# Side-chain recognition between a minibinder and Saf-pilin pilus formation protein

Target, Saf-pilin pilus formation protein from the Enterobacter cloacae complex: MKLSKCLVGMMLLTTSASSLAAFDRVTTTSGNITFTAPTYPVTTTITPVANLTSGEQSAVTKLADVAYSSPQPQRIAYRWGPATAKFQPSPSRTGVATIKGNSNNNNQLTAVFSPPFSASLVPDVDGTNWNATNNPVTSLTNSILTPSSAIIVNPDTYTVYIESGVYVP

Starting minibinder, 63 residues: SANISPAERQRLRVLAYKIAIDNQASGRQEITKEDLEELKKQVPPYLYEALEDVVDEVIKENQ

Here is the predicted structure of the unmutated complex.
């Protein structure tokens, strides 16, 4: 009597096990598909004024023209690059620079960006600022000027660095 | 505008650039009507029209 009941139970278990064993040791594998934003480099061109003479420079004298371009409309951003900025007030790189002479570090040139009427201050992740165009543009021009007071500039070569990019809010 | 010397015109340009540079340092990228009225206090009345023209010129060349 007990063997007959066990045989019926075994048939039911066999039917259930057969239907559950259709997919054994299934594994799951995942992968990422990443879409990255395209890079739109800003091309920056600095054109120094020719034939500047050492000595007293009047206030607001043009020292260079600067042109910025992008192949696509972007909020173009700019500031003094780190090599120029090492003697500037932290966290500012958006206005005034003090540039040391290449031949003599005692020689200095104080320079400013021309007023950015079409740009605004925007923060980087470290809390330092950039000038960024208010609207997407393919081009921007500005100038490097002497400050609003006369300065004395000794004979030397003064190298400026401009950092440029695209502001993505 | 009155006939003004090149030196007078350059002085007016320096005043306009100075207030613009000072405004930028304070986070303002503009020259307002209030700023123009402040500049007028620094020059004689016969220079007011020339100052307005110079400020407009400075704004346009820095767009």
């Amino acid at each position: 009597m007990k063997l007959s009941k066990c045989l019926v139970g075994m048939m039911l278990l066999t039917t259930s096990a057969s239907s559950l064993a259709a997919f054994d040791r299934v594994t799951t594998t995942s992968g990422n598909i990443t879409f990255t934003a395209p890079t739109y480099p800003v091309t920056t061109t600095i054109t120094p004024v020719a034939n500047l003479t050492s000595g007293e420079q009047s206030a607001v004298t043009k020292l260079a023209d600067v042109a910025y371009s992008s192949p696509q409309p972007q909020r173009i951003a700019y500031r003094w690059g780190p090599a120029t900025a090492k003697f500037q007030p932290s966290p500012s790189r958006t206005g005034v620079a003090t540039i040391k002479g290449n031949s003599n570090n005692n020689n200095q040139l104080t320079a400013v960006f021309s007023p950015p009427f079409s740009a605004s201050l925007v923060p980087d992740v470290d809390g330092t600022n950039w000038n960024a165009t208010n609207n997407p543009v393919t081009s921007l021009t500005n100038s490097i000027l002497t400050p609003s007071s006369a300065i004395i500039v000794n004979p030397d070569t003064y190298t400026v660095y401009i950092e440029s990019g695209v502001y993505v809010p | 505008s009155a006939n003004i010397s090149p030196a007078e015109r350059q002085r007016l340009r320096v005043l306009a650039y100075k207030i613009a540079i000072d405004n930028q340092a304070s986070g303002r990228q503009e020259i307002t009507k209030e700023d123009l009225e402040e500049l007028k206090k620094q020059v004689p009345p016969y220079l007011y029209e020339a100052l307005e023209d110079v400020v407009d010129e400075v704004i346009k060349e820095n767009q």

The site centred on a largely nonpolar target loop containing P115, P116 and F117. From the binder's first helix, Y17 lay against target V60, P115 and L145, A20 against P115 and F117, and Q24 against P116. Binder Q29, in the following loop, reached target P116, A119 and S120, while binder I31, I59 and N62 gathered around F117. All structures were computed, and each effect on binding was judged from a model's assessment of the interface, not measured.

1. The first round combined K18D and N62L, and the modelled interaction became much weaker. Binder K18 had rested against target S148, and N62, in the third helix, against F117. The variant could not be placed reliably on the target, so neither the charge reversal nor the loss of the amide could be singled out. The starting design remained the reference, the best design so far.

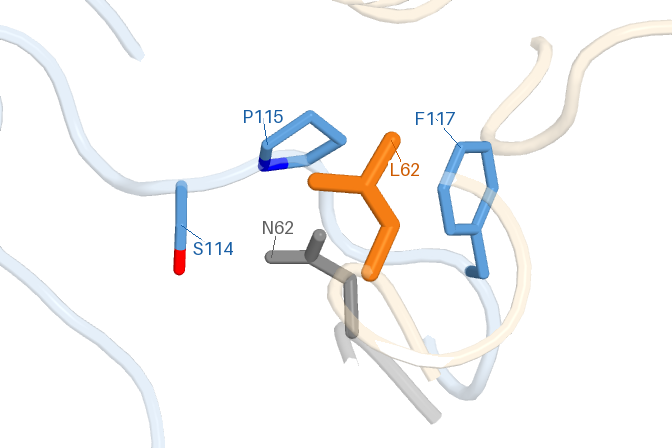
N62L, overlaid on the earlier pose near target S114, P115 and F117, with the old side chain gray, the new one orange and target residues blue. Throughout, dashed lines are the polar contacts of just the one model drawn; the text goes by what most predictions agree on, which may be fewer bonds.

2. With A25L and Q29F, the modelled interaction grew much stronger. A25, in the first helix, had lacked a steady partner, whereas leucine reached target G95 and V96. F29 kept the glutamine's contacts with target P116, A119 and S120 and added L121 and N131. Hydrogen bonds also appeared from binder Q24 to the target F113 backbone and from the binder Q63 backbone to target S118. Both larger, nonpolar side chains probably buried more surface, though their shares could not be separated. This variant became the reference.

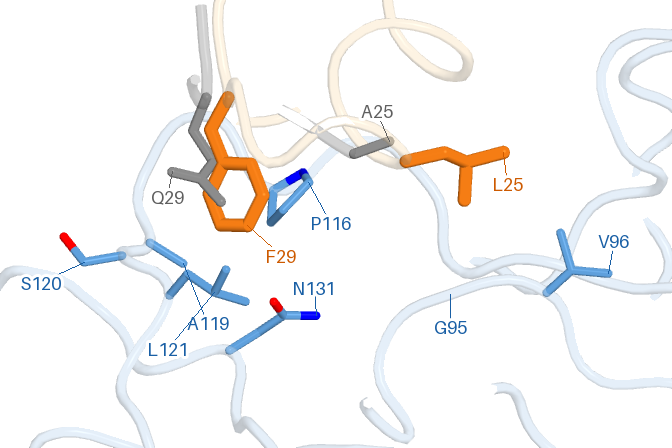
Q29F and A25L with target G95, V96, P116, A119, S120, L121 and N131.

3. Q24K together with F29W was expected to reduce affinity greatly. Q24 had hydrogen-bonded to the target F113 backbone, and F29 had lain across P116 and the strand from A119 to L121. No dependable complex emerged. Lysine may have substituted poorly for the neutral amide, or tryptophan may have been too bulky.

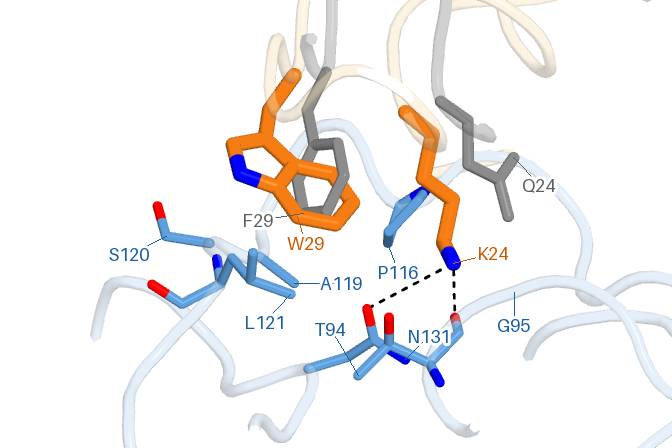
F29W and Q24K with target T94, G95, P116, A119, S120, L121 and N131.

4. The replacements D22H and I59Y made the modelled interaction much weaker. In the reference, binder D22 hydrogen-bonded to target S148 and I59 touched target F117. The variant's position was uncertain, leaving a lost hydrogen bond and crowding at F117 as possible explanations.

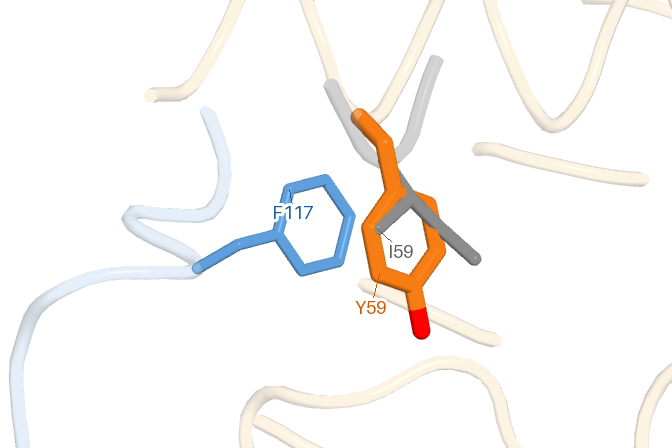
I59Y beside target F117.

5. Pairing A20F with F29V was predicted to reduce affinity sharply, and gave no trustworthy binding geometry. The small A20 had sat against target P115 and F117, where a phenyl ring might not fit. Valine, for its part, probably could not span the target surface that F29 had covered.

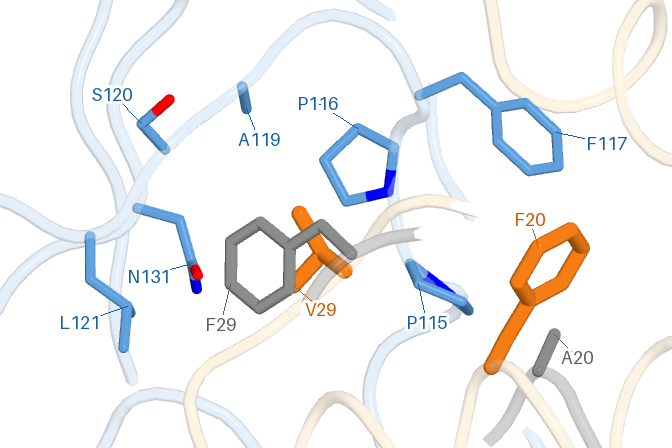
F29V and A20F with target P115, P116, F117, A119, S120, L121 and N131.

6. K18Y and I21V, both in the first helix, left the modelled interaction much weaker. K18 had met target S148, and I21 had bridged target V60 and V112. Removing a carbon from I21 could have loosened this hydrophobic contact, but without a reliable structure the new tyrosine was an equally possible cause.

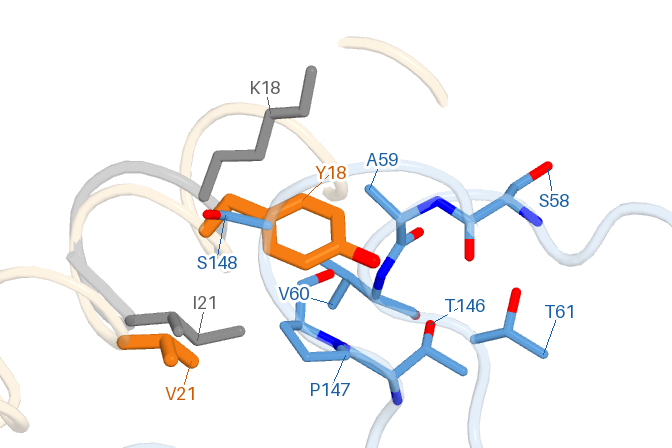
K18Y and I21V, overlaid on the earlier pose near target S58 to T61 and T146 to S148.

7. This round introduced Q24Y and D56A, which were expected to enhance affinity. Q24 had touched target P116 and hydrogen-bonded to the F113 backbone. Y24 instead hydrogen-bonded to the T94 backbone and to N131, and lay against G95, V112, F113, P115, P116 and N131. Elsewhere, binder Q63 gained a further hydrogen bond to target S118, while L25 lost target V96 and N62 lost P115. Position 56, in the third helix, had no steady target contact before or after. The tyrosine, offering both a broad ring and a hydroxyl, was thus the likelier contributor, although it was not tested alone. Both replacements passed into the new reference.

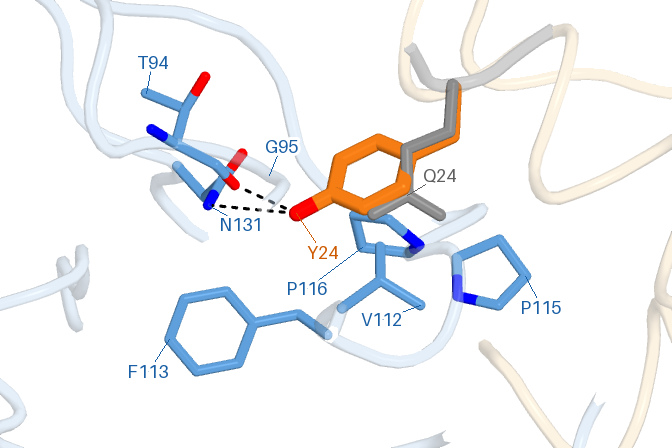
Q24Y among target T94, G95, V112, F113, P115, P116 and N131.

8. After the conservative loop replacements S5T and R28K, the modelled interaction was essentially unchanged. Neither position engaged the target steadily in either form. Contacts shifted elsewhere, with binder L25 regaining target V96 and Y24 losing G95, for example, but to no apparent net effect. The reference was kept.

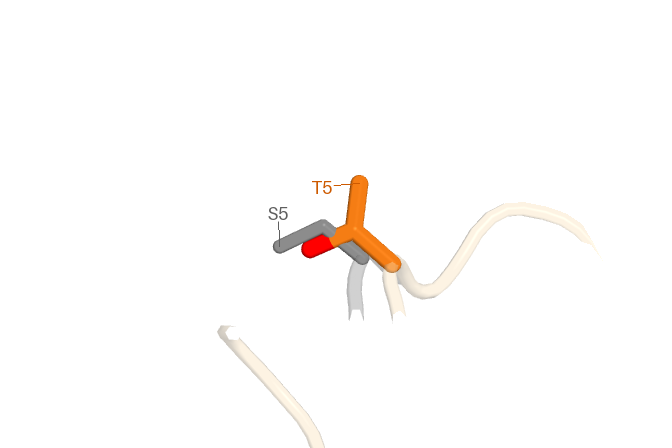
S5T, with no target residue close enough to be drawn.

9. I31V with V58S was expected to reduce affinity greatly. Loop residue I31 had pressed against target F117, which V58, in the third helix, only grazed. The variant had no well-defined placement. Both replacements removed nonpolar bulk, which may have loosened the enclosure of F117 or the binder's own core.

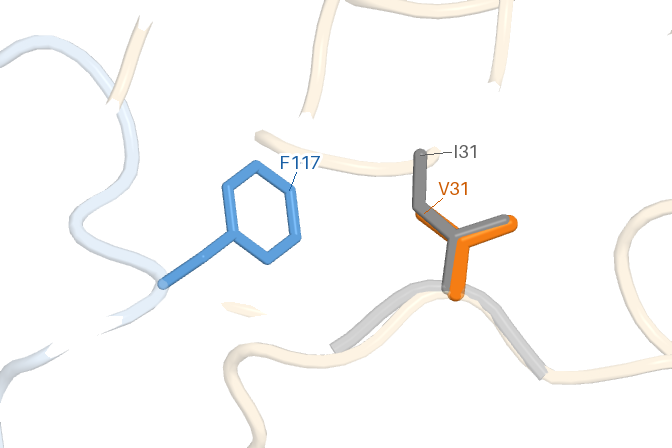
I31V, overlaid on the earlier pose beside target F117.

10. When K18S and I59W were combined, the modelled interaction weakened. S18 still met target S148 and W59 still met F117, so the contacts at these positions did not explain the decline. Nearby, binder N62 gained target P115 and Q63 lost a hydrogen bond to S118, but both shifts had also occurred without penalty in round 8.

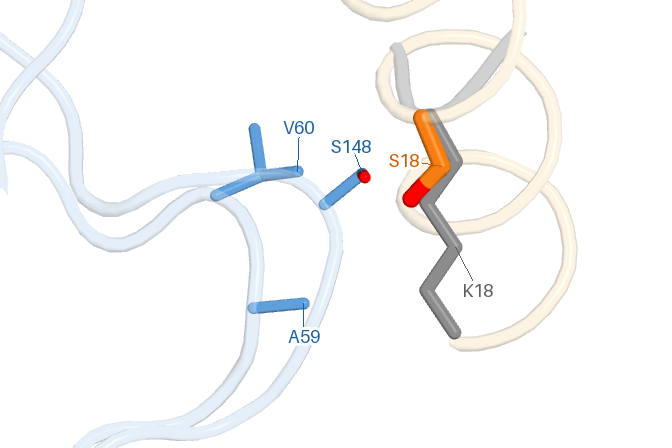
K18S with target A59, V60 and S148.

11. Y17W and Q63L were predicted to reduce affinity. W17 retained the tyrosine's contacts with target V60 and P115 and extended to L145. At the binder's C-terminus, however, L63 only brushed target F117 and S118, where Q63 had hydrogen-bonded to S118. Losing this polar attachment may have outweighed any benefit from the larger ring.

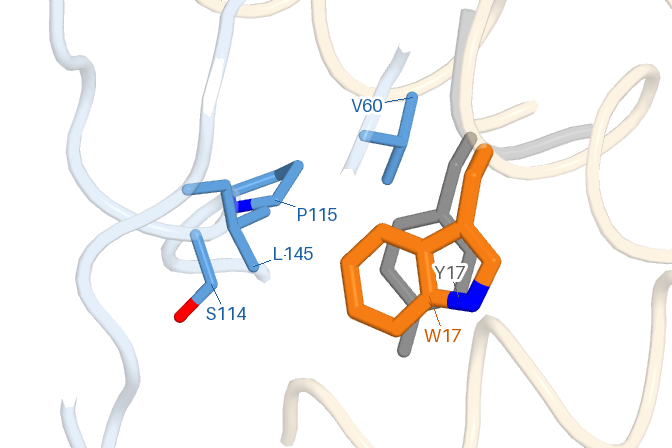
Y17W with target V60, S114, P115 and L145.

12. The pair I21P and Y24F gave a much weaker modelled interaction, with no credible arrangement of the complex. I21 had contacted target V60, V112 and P115, and proline, lacking a backbone NH, may have distorted the first helix. Phenylalanine also lacked the hydroxyl needed for the hydrogen bonds from Y24 to target T94 and N131.

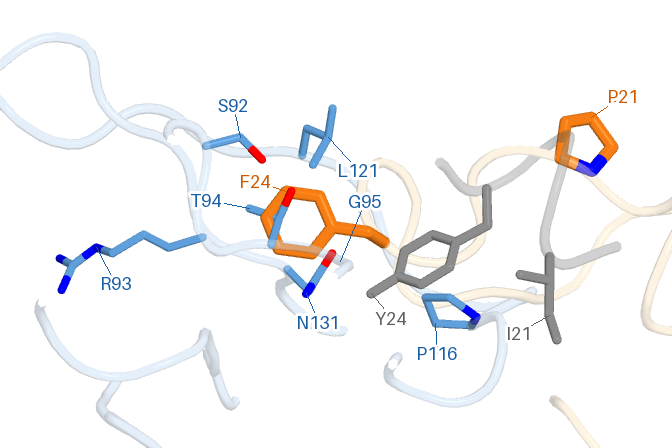
Y24F and I21P, overlaid on the earlier pose near target S92 to G95, P116, L121 and N131.

13. K18A and F29S were expected to reduce affinity by a wide margin. A18 stayed in contact with target S148. Whereas F29 had covered target P116, A119, S120 and L121, serine merely skimmed P116, F117 and A119. Binder Y24 also lost target F113 and P115, suggesting that F29 helped seat the tyrosine as well as burying surface itself.

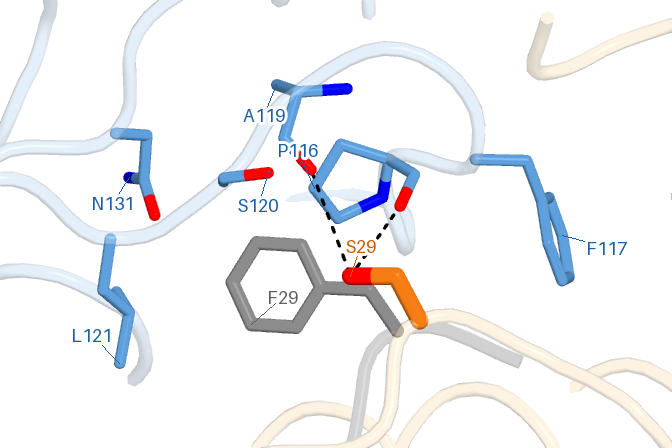
F29S with target P116, F117, A119, S120, L121 and N131.

14. With Y17Q and P45K, the modelled interaction became weaker. Q17 kept target V60 but no longer reached P115, while binder position 45, in the third helix, remained off the interface. Aromatic rings stack well on proline, so the lost P115 contact was a plausible cause, although P45K could have affected the fold.

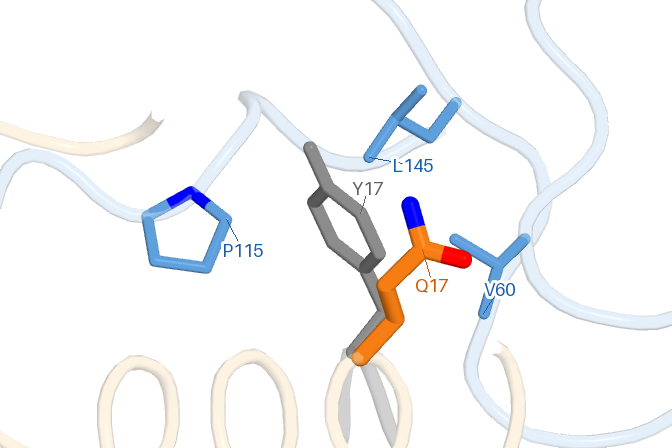
Y17Q with target V60, P115 and L145.

15. I21L, accompanied by the reversion Y24Q, weakened the modelled interaction greatly. L21 preserved the contacts with target V60, V112 and P115 and added L145. Q24 returned to touching P116 and hydrogen-bonding to the F113 backbone, giving up the tyrosine's wider network. The contacts pointed to position 24, but the drop exceeded the gain in round 7, so leucine may have contributed.

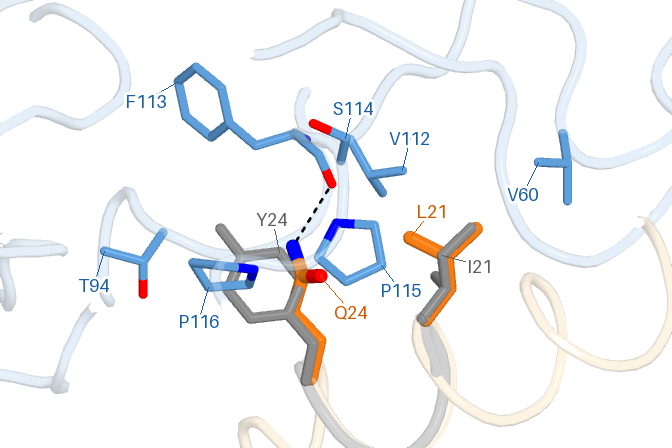
Y24Q and I21L with target V60, T94 and V112 to P116.

16. Y24A and F29Q were expected to reduce affinity. Of the tyrosine's contacts, A24 retained only a glancing touch on target P116. Q29 met target P116 and S120 and lost A119 and L121, but formed hydrogen bonds to the S120 backbone and N131. These may have partly compensated, since the decline was smaller than in rounds 13 and 15. The reference stood.

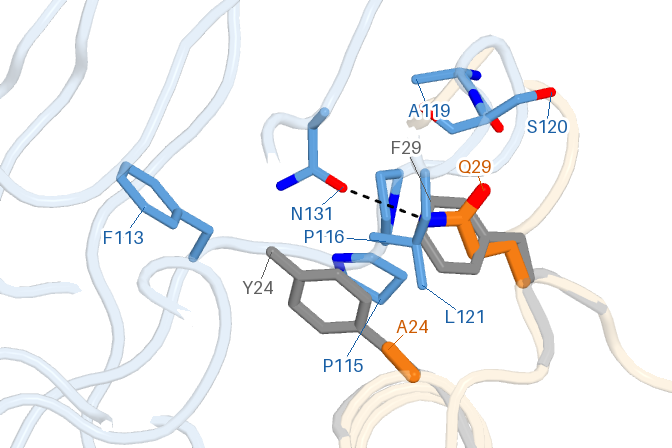
F29Q and Y24A with target F113, P115, P116, A119, S120, L121 and N131.

The best design overall came from round 7 and carried Q24Y, A25L, Q29F and D56A. Its interface was predicted with confidence, and its modelled interaction was much stronger than that of the starting design.

Final sequence: SANISPAERQRLRVLAYKIAIDNYLSGRFEITKEDLEELKKQVPPYLYEALEDVVAEVIKENQ

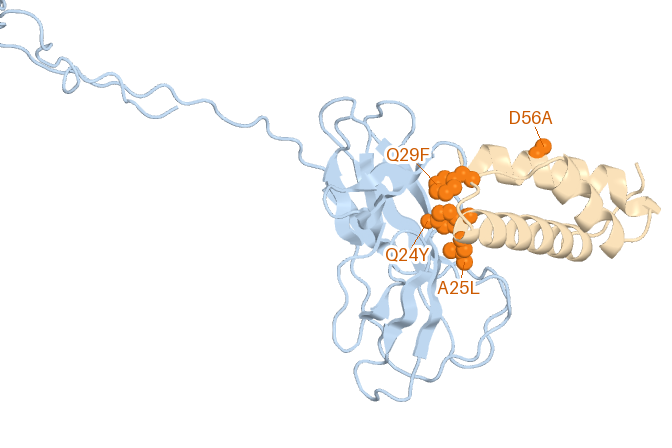
The whole final complex, with the target pale blue, the binder pale orange and side chains that differ from the start as orange spheres.

For this target, the predictions favored two aromatic side chains around P116. Tyrosine at binder position 24 combined broad packing with hydrogen bonds to target T94 and N131, and phenylalanine at 29 covered the strand from A119 to L121. Around them, the preferred binder had Y17 and I21 against target V60 and P115, and L25 against G95 and V112. A small A20 and the aliphatic I31 and I59 surrounded target F117. Polar residues secured the edges, with binder D22 hydrogen-bonding to target S148, the N62 backbone to that of F117, and Q63 to S118.

Because replacements came in pairs, the preferences at single positions remained inferences. With that limit, the predictions argued against removing the rings at binder positions 17, 24 and 29, replacing K18, or putting proline in the first helix. They also disfavored adding aromatic bulk or trimming aliphatic groups around target F117, and giving up the hydrogen bonds at the edges.